The target is Cbei_0205, an uncharacterized protein from Clostridium beijerinckii. Its site is formed by two mostly helical stretches, and the binder is a 69-residue miniprotein.

Target sequence: MDRFNCILNDTEYIYYLKRNKKFEKDRKFCKHNLKHFLDVARIAQLINLEESLGFNKEIIYTTAILHDIGKSLQYENGTPHEISSWEISKEILHNYRYNEEEIEIIKQGILGHRDKKSENFAQLMYRADKLSRLCISCKSIDECNWGDEKKNFKIYY

Starting binder: NPAEAEAEAAMLAKLREFAEVGLDDEQILRYLRTRLERGGRNNPIDTEADIRVVRRLYEALRARIEARQ

Folding the sequences together gives this model.
Amino acid sequence: MDRFNCILNDTEYIYYLKRNKKFEKDRKFCKHNLKHFLDVARIAQLINLEESLGFNKEIIYTTAILHDIGKSLQYENGTPHEISSWEISKEILHNYRYNEEEIEIIKQGILGHRDKKSENFAQLMYRADKLSRLCISCKSIDECNWGDEKKNFKIYY
Amino acid sequence: NPAEAEAEAAMLAKLREFAEVGLDDEQILRYLRTRLERGGRNNPIDTEADIRVVRRLYEALRARIEARQ
């Protein structure tokens, strides 16, 4: 977990966290902050352990904190946030000596986390992201445009 | 040199964005240090002009922080 914690202290990572917060200041729907990212990480690791999937914990946590880090660019200029999140993450991962195999797994997790048809590691991240949603307590649920399959009204982890 | 002037303008613009979201001098110094460590013997991302600008800005900021202590 040393590399994961280095990313949390990385200045560029913190910059993009603060950008998400800035662009979401008045957002009434789900926000993309560190609390959400850590919920996704913990849920993904619980699934990984309970289903014996055998994925590495640090790779799960790293992917989770990076998967929506580019959301501010989607608000600003419309670039899909999984694309921007991967572009930001590519450079950060090089700074902290992730190897090419690890980077490829993280890439698939980031790019595939919105895709229900994703497989293997990306499917884990998709499931965890969905299960992290707290629609049961959402104040804006009546205005939410998501279909029921994207919402989550139960707590499993 | 024009390459360094362009690299410096781009880096200063980025550092201004960091300050605008509330990052402090220690966090900016950490960013510059990380870029220098990445800019070692096998950095495929940064040009020589980029590395010289980052080093100059790192040393200037480090000296300014030390002067406050």

One stretch of the site runs from N9 to K22, the other from K90 to R97. At the start, binder F18, V21 and L23 gather around target Y15, while binder T34 rests on target N95. Salt bridges join binder K14 to target E12 and binder R38 to target E91. All structures and outcomes here are computed: a predicted interface score judges each candidate, and nothing is measured.

## Candidate 1: position 23

Q: What follows from L to E at position 23, in the loop between the binder's first two helices?

A: Computed binding goes down sharply. L23 lies against target I14, Y15 and K18, whereas the glutamate version cannot be placed reliably on the target. A charged group is probably costly to bury against this largely nonpolar surface.

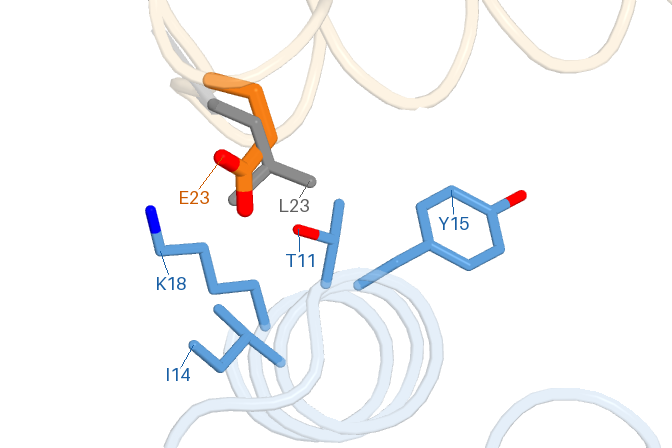
L to E at position 23, with the old side chain gray, the new one orange, and target T11, I14, Y15 and K18 blue. In every panel, a dashed line is a polar contact in that particular model; some don't hold up in repeat predictions, and the text doesn't count them.

## Candidate 2: positions 23, 27 and 28

Q: How does the binder fare with L to M at position 23, plus Q to H at position 27 and I to N at position 28 in helix 2?

A: There is a large predicted loss. M23 keeps leucine's partners, but H27 lacks glutamine's backbone hydrogen bond with target T11, and N28 makes no lasting contact. Binder R30 and T34 also lose contacts with target N9 and N95, although helix 1 gains some. No single substitution can be blamed.

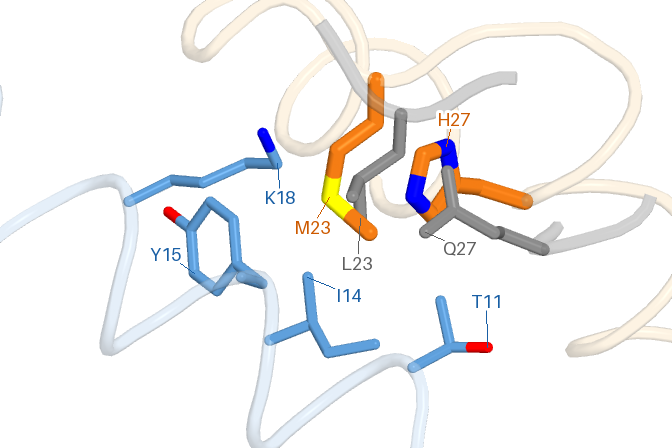
L to M at position 23 and Q to H at position 27, with target T11, I14, Y15 and K18.

## Candidate 3: position 28

Q: What does I to Y at position 28 do on its own?

A: Predicted affinity stays about the same. I28 only grazes target T11, and tyrosine finds no consistent partner. Extra packing appears elsewhere without benefit, so isoleucine stays.

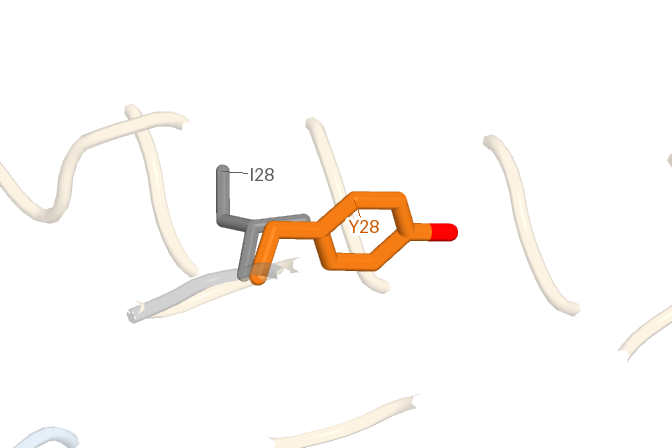
I to Y at position 28, with no target residue near enough to draw.

## Candidate 4: position 28

Q: And I to L at position 28?

A: This substitution is expected to reduce affinity. Leucine loses the faint touch on target T11, but so does tyrosine at no cost, so the contacts do not explain the result.

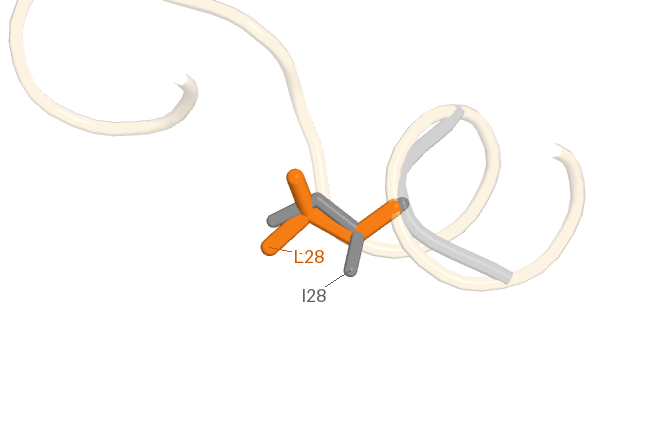
I to L at position 28, with no target residue in drawing range.

## Candidate 5: position 23

Q: What is the effect of L to D at position 23?

A: Predicted affinity is far lower. As with glutamate, leucine's packing on target I14, Y15 and K18 gives way to an uncertain binding arrangement. Two acids of different length fare alike, suggesting that the patch rejects negative charge despite the nearby lysine.

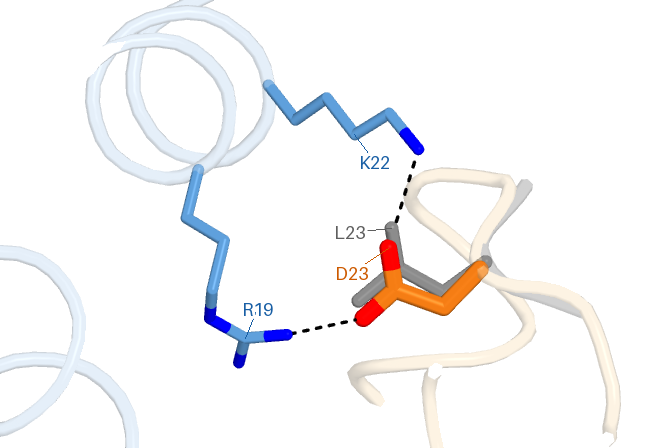
L to D at position 23, with the old binder overlaid on the new pose and target R19 and K22 drawn.

## Candidate 6: position 34

Q: What happens with T to V at position 34, in helix 2?

A: Computed binding goes up, and this becomes the best design so far. Both side chains rest on target N95, but valine has a methyl in place of threonine's hydroxyl, which may suit a partly buried spot. Binder R38 also gains packing on target H94, and binder R41 on target R97.

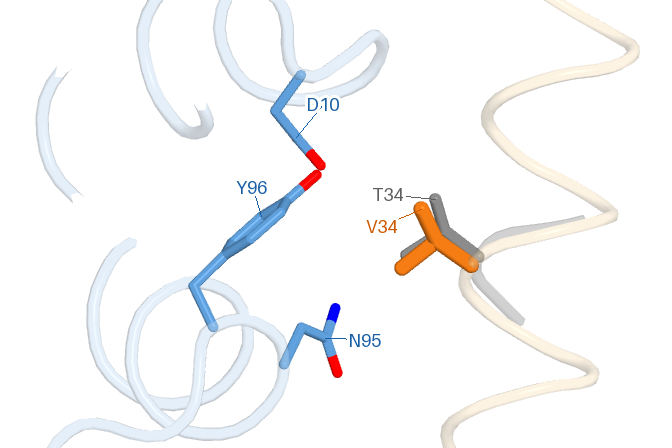
T to V at position 34, with target D10, N95 and Y96.

## Candidate 7: position 21

Q: With V34 in place, what comes of V to Y at position 21, in helix 1?

A: The result is a predicted gain, and Y21 is carried forward. Valine touches target Y15 and K18; tyrosine also reaches R19 and K22, while binder E17 gains a salt bridge to R19. A ring can lie along the hydrocarbon stems of lysine and arginine, but this comparison does not establish that the added reach causes the gain.

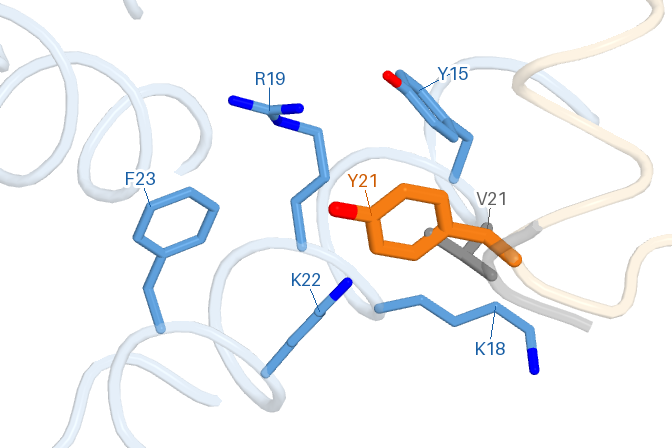
V to Y at position 21, with target Y15, K18, R19, K22 and F23.

## Candidate 8: position 17

Q: How does E to I at position 17, a helical turn earlier, compare?

A: It is about level with the best design so far, and E17 stays. Isoleucine still leans on target Y15 but gives up the hydrogen bond to it and the salt bridge to target R19. Those polar links may add little, perhaps because water competes for them.

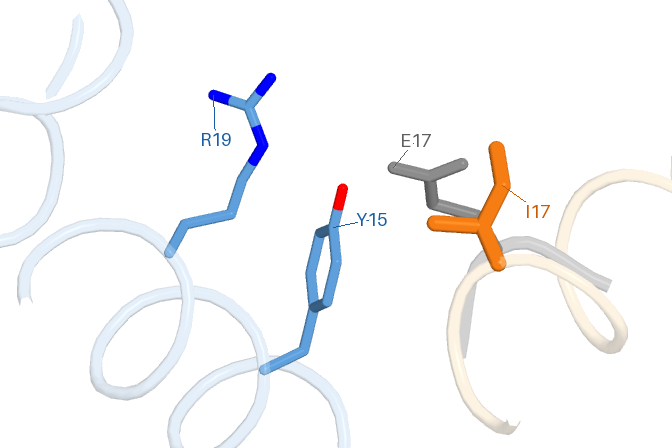
E to I at position 17, with target Y15 and R19.

## Candidate 9: position 21

Q: What does Y to A at position 21 do?

A: Computed binding hardly moves, and Y21 is retained. Alanine touches only target Y15, leaving K18, R19 and K22, and the salt bridge from binder E17 disappears. Since so small a residue matches tyrosine, reach alone cannot explain tyrosine's advantage over valine.

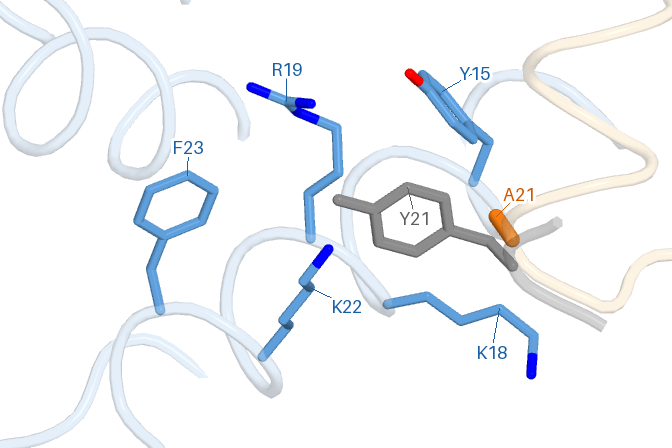
Y to A at position 21, with target Y15, K18, R19, K22 and F23.

## Candidate 10: position 28

Q: How does I to Y at position 28 fare alongside V34 and Y21?

A: Again there is no clear predicted change, and it is not kept. Tyrosine lacks isoleucine's light touch on target T11, while contacts elsewhere come and go. The position appears to lie at the edge of the interface.

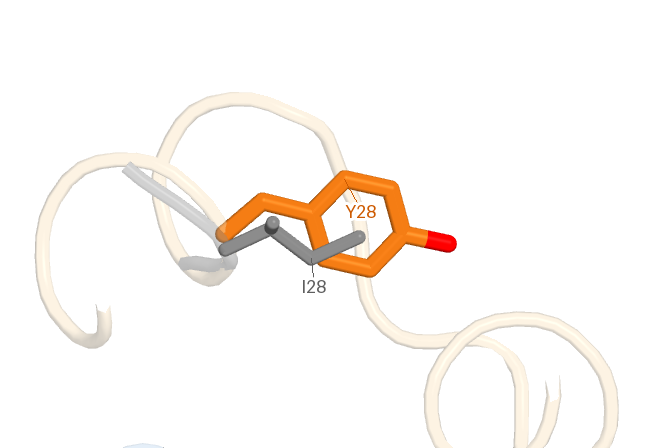
I to Y at position 28, with no target residue close enough to show.

## Candidate 11: position 27

Q: What follows from Q to E at position 27?

A: Predicted affinity is essentially unchanged, so Q27 remains. Glutamate preserves the backbone hydrogen bond with target T11. Its close resemblance to glutamine in shape may be why a negative charge is tolerated here.

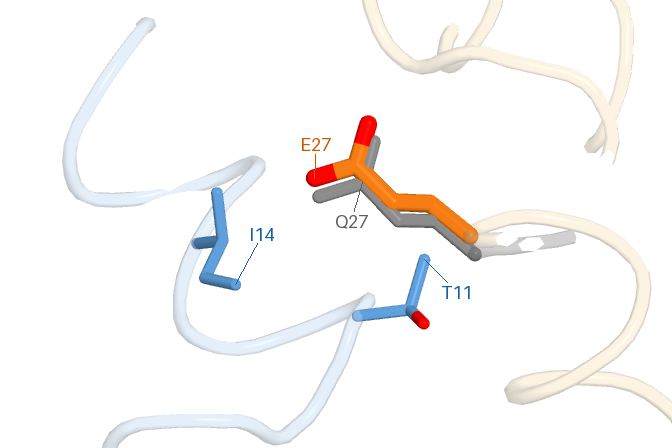
Q to E at position 27, with target T11 and I14.

## Candidate 12: position 18

Q: What is the effect of F to M at position 18, in helix 1?

A: The candidate is inferior by the score. Methionine meets the same target residues, T11, E12 and Y15, while binder R38 loses its packing on target H94. A flexible chain probably fills this space less well than a flat phenyl ring.

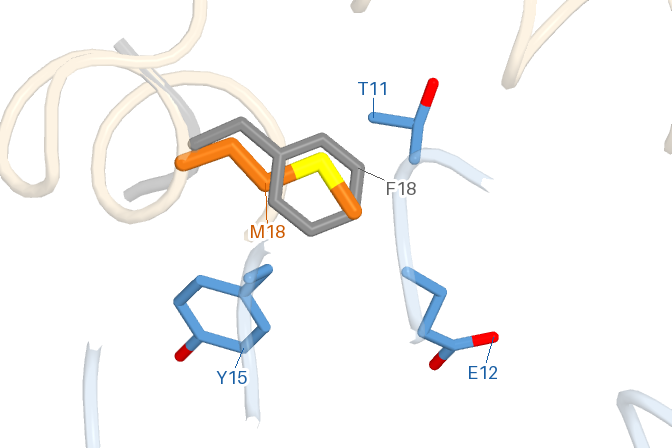
F to M at position 18, with target T11, E12 and Y15.

## Candidate 13: positions 17, 21 and 24

Q: What comes of combining E to A at position 17, Y to M at position 21 and, in the loop, D to S at position 24?

A: Together they are expected to enhance affinity, and all three enter the best design so far. A17 keeps the packing on target Y15 without glutamate's polar links, M21 covers the same residues as tyrosine, and position 24 has no regular target partner before or after. Farther away, binder R38 and R41 gain hydrogen bonds to the backbone of target E91 and N95, respectively. The credit cannot be assigned to any one substitution.

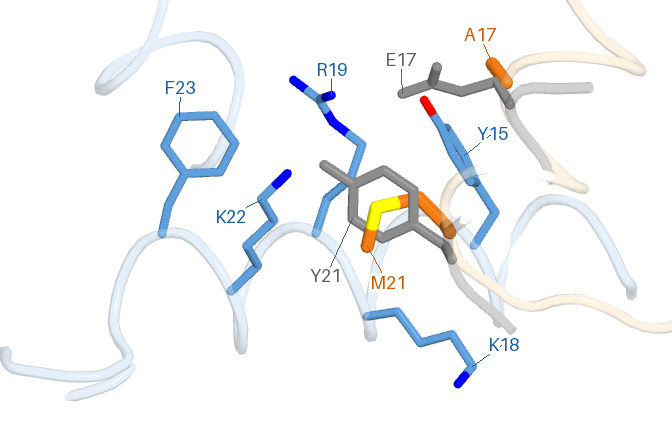
Y to M at position 21 and E to A at position 17, with target Y15, K18, R19, K22 and F23.

## Candidate 14: position 38

Q: What happens with R to T at position 38, in helix 2?

A: Computed binding goes down steeply. Arginine forms a salt bridge with target E91, hydrogen bonds to its backbone and to N95, and lies against H94 and N95. Threonine keeps only the N95 contacts, and binder R41 loses its hydrogen bonds to the target backbone. Binder R35 now pairs with E91, but acidic binder D46 also comes close to it. Arginine's length and charge both seem to matter here.

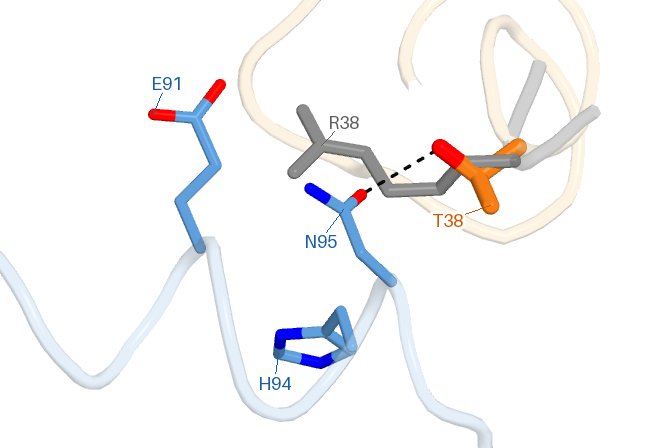
R to T at position 38, with target E91, H94 and N95.

## Candidate 15: position 21

Q: With A17 and S24 present, what does M to Y at position 21 do?

A: The two designs are comparable by the score, and M21 stays. Either side chain spans target Y15, K18, R19 and K22. This suggests that candidate 13 owes its gain more to position 17, position 24 or both than to methionine.

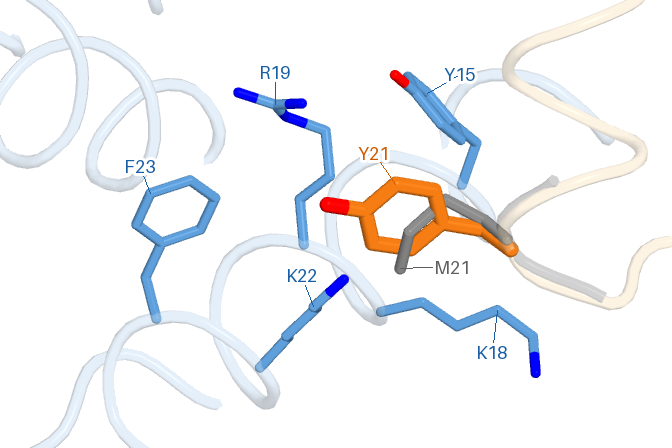
M to Y at position 21, with target Y15, K18, R19, K22 and F23.

## Candidate 16: position 18

Q: How does F to W at position 18 compare?

A: Predicted affinity is lower. Tryptophan still contacts target T11, E12 and Y15, but binder A17 loses its packing on Y15, and binder Y31 on E12. The larger ring may crowd its neighbours; together with the methionine result, this points to a space that fits phenylalanine closely.

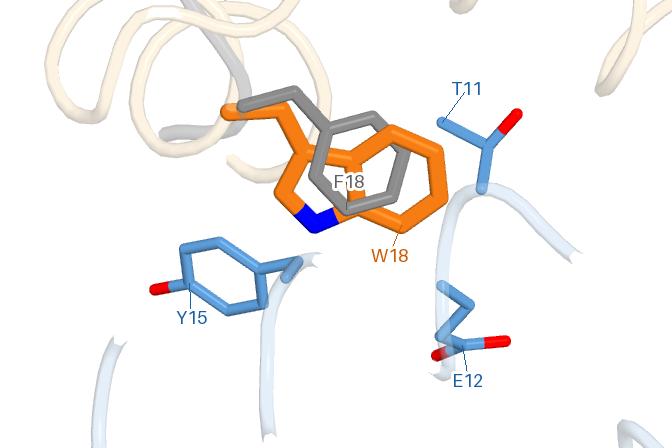
F to W at position 18, with target T11, E12 and Y15.

## The final design and its interface

Candidate 13 is the best overall, with far higher predicted affinity than the start. It carries E to A at position 17, V to M at position 21, D to S at position 24 and T to V at position 34.

Final binder: NPAEAEAEAAMLAKLRAFAEMGLSDEQILRYLRVRLERGGRNNPIDTEADIRVVRRLYEALRARIEARQ

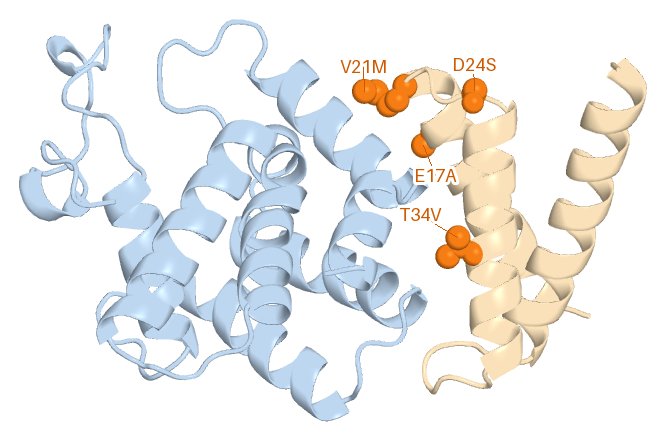
The final complex, with the target pale blue, the binder pale orange and side chains that differ from the start as orange spheres.

Around target T11 and Y15, the predictions favor well-fitted nonpolar side chains: phenylalanine at binder position 18 and leucine at 23. Around target E91, H94 and N95, they favor a long, positive arginine at binder position 38 and valine over threonine at 34.

Other binder positions allow more choice. Position 17 needs no acid, 21 accepts tyrosine, methionine or alanine in the settings tried, and 27 takes glutamine or glutamate. Binder K14, R30, Y31 and R41 also contact the target, but their importance is untested. The predictions argue against acids at 23, methionine or tryptophan at 18, leucine at 28, threonine at 38, and the combination of M23, H27 and N28.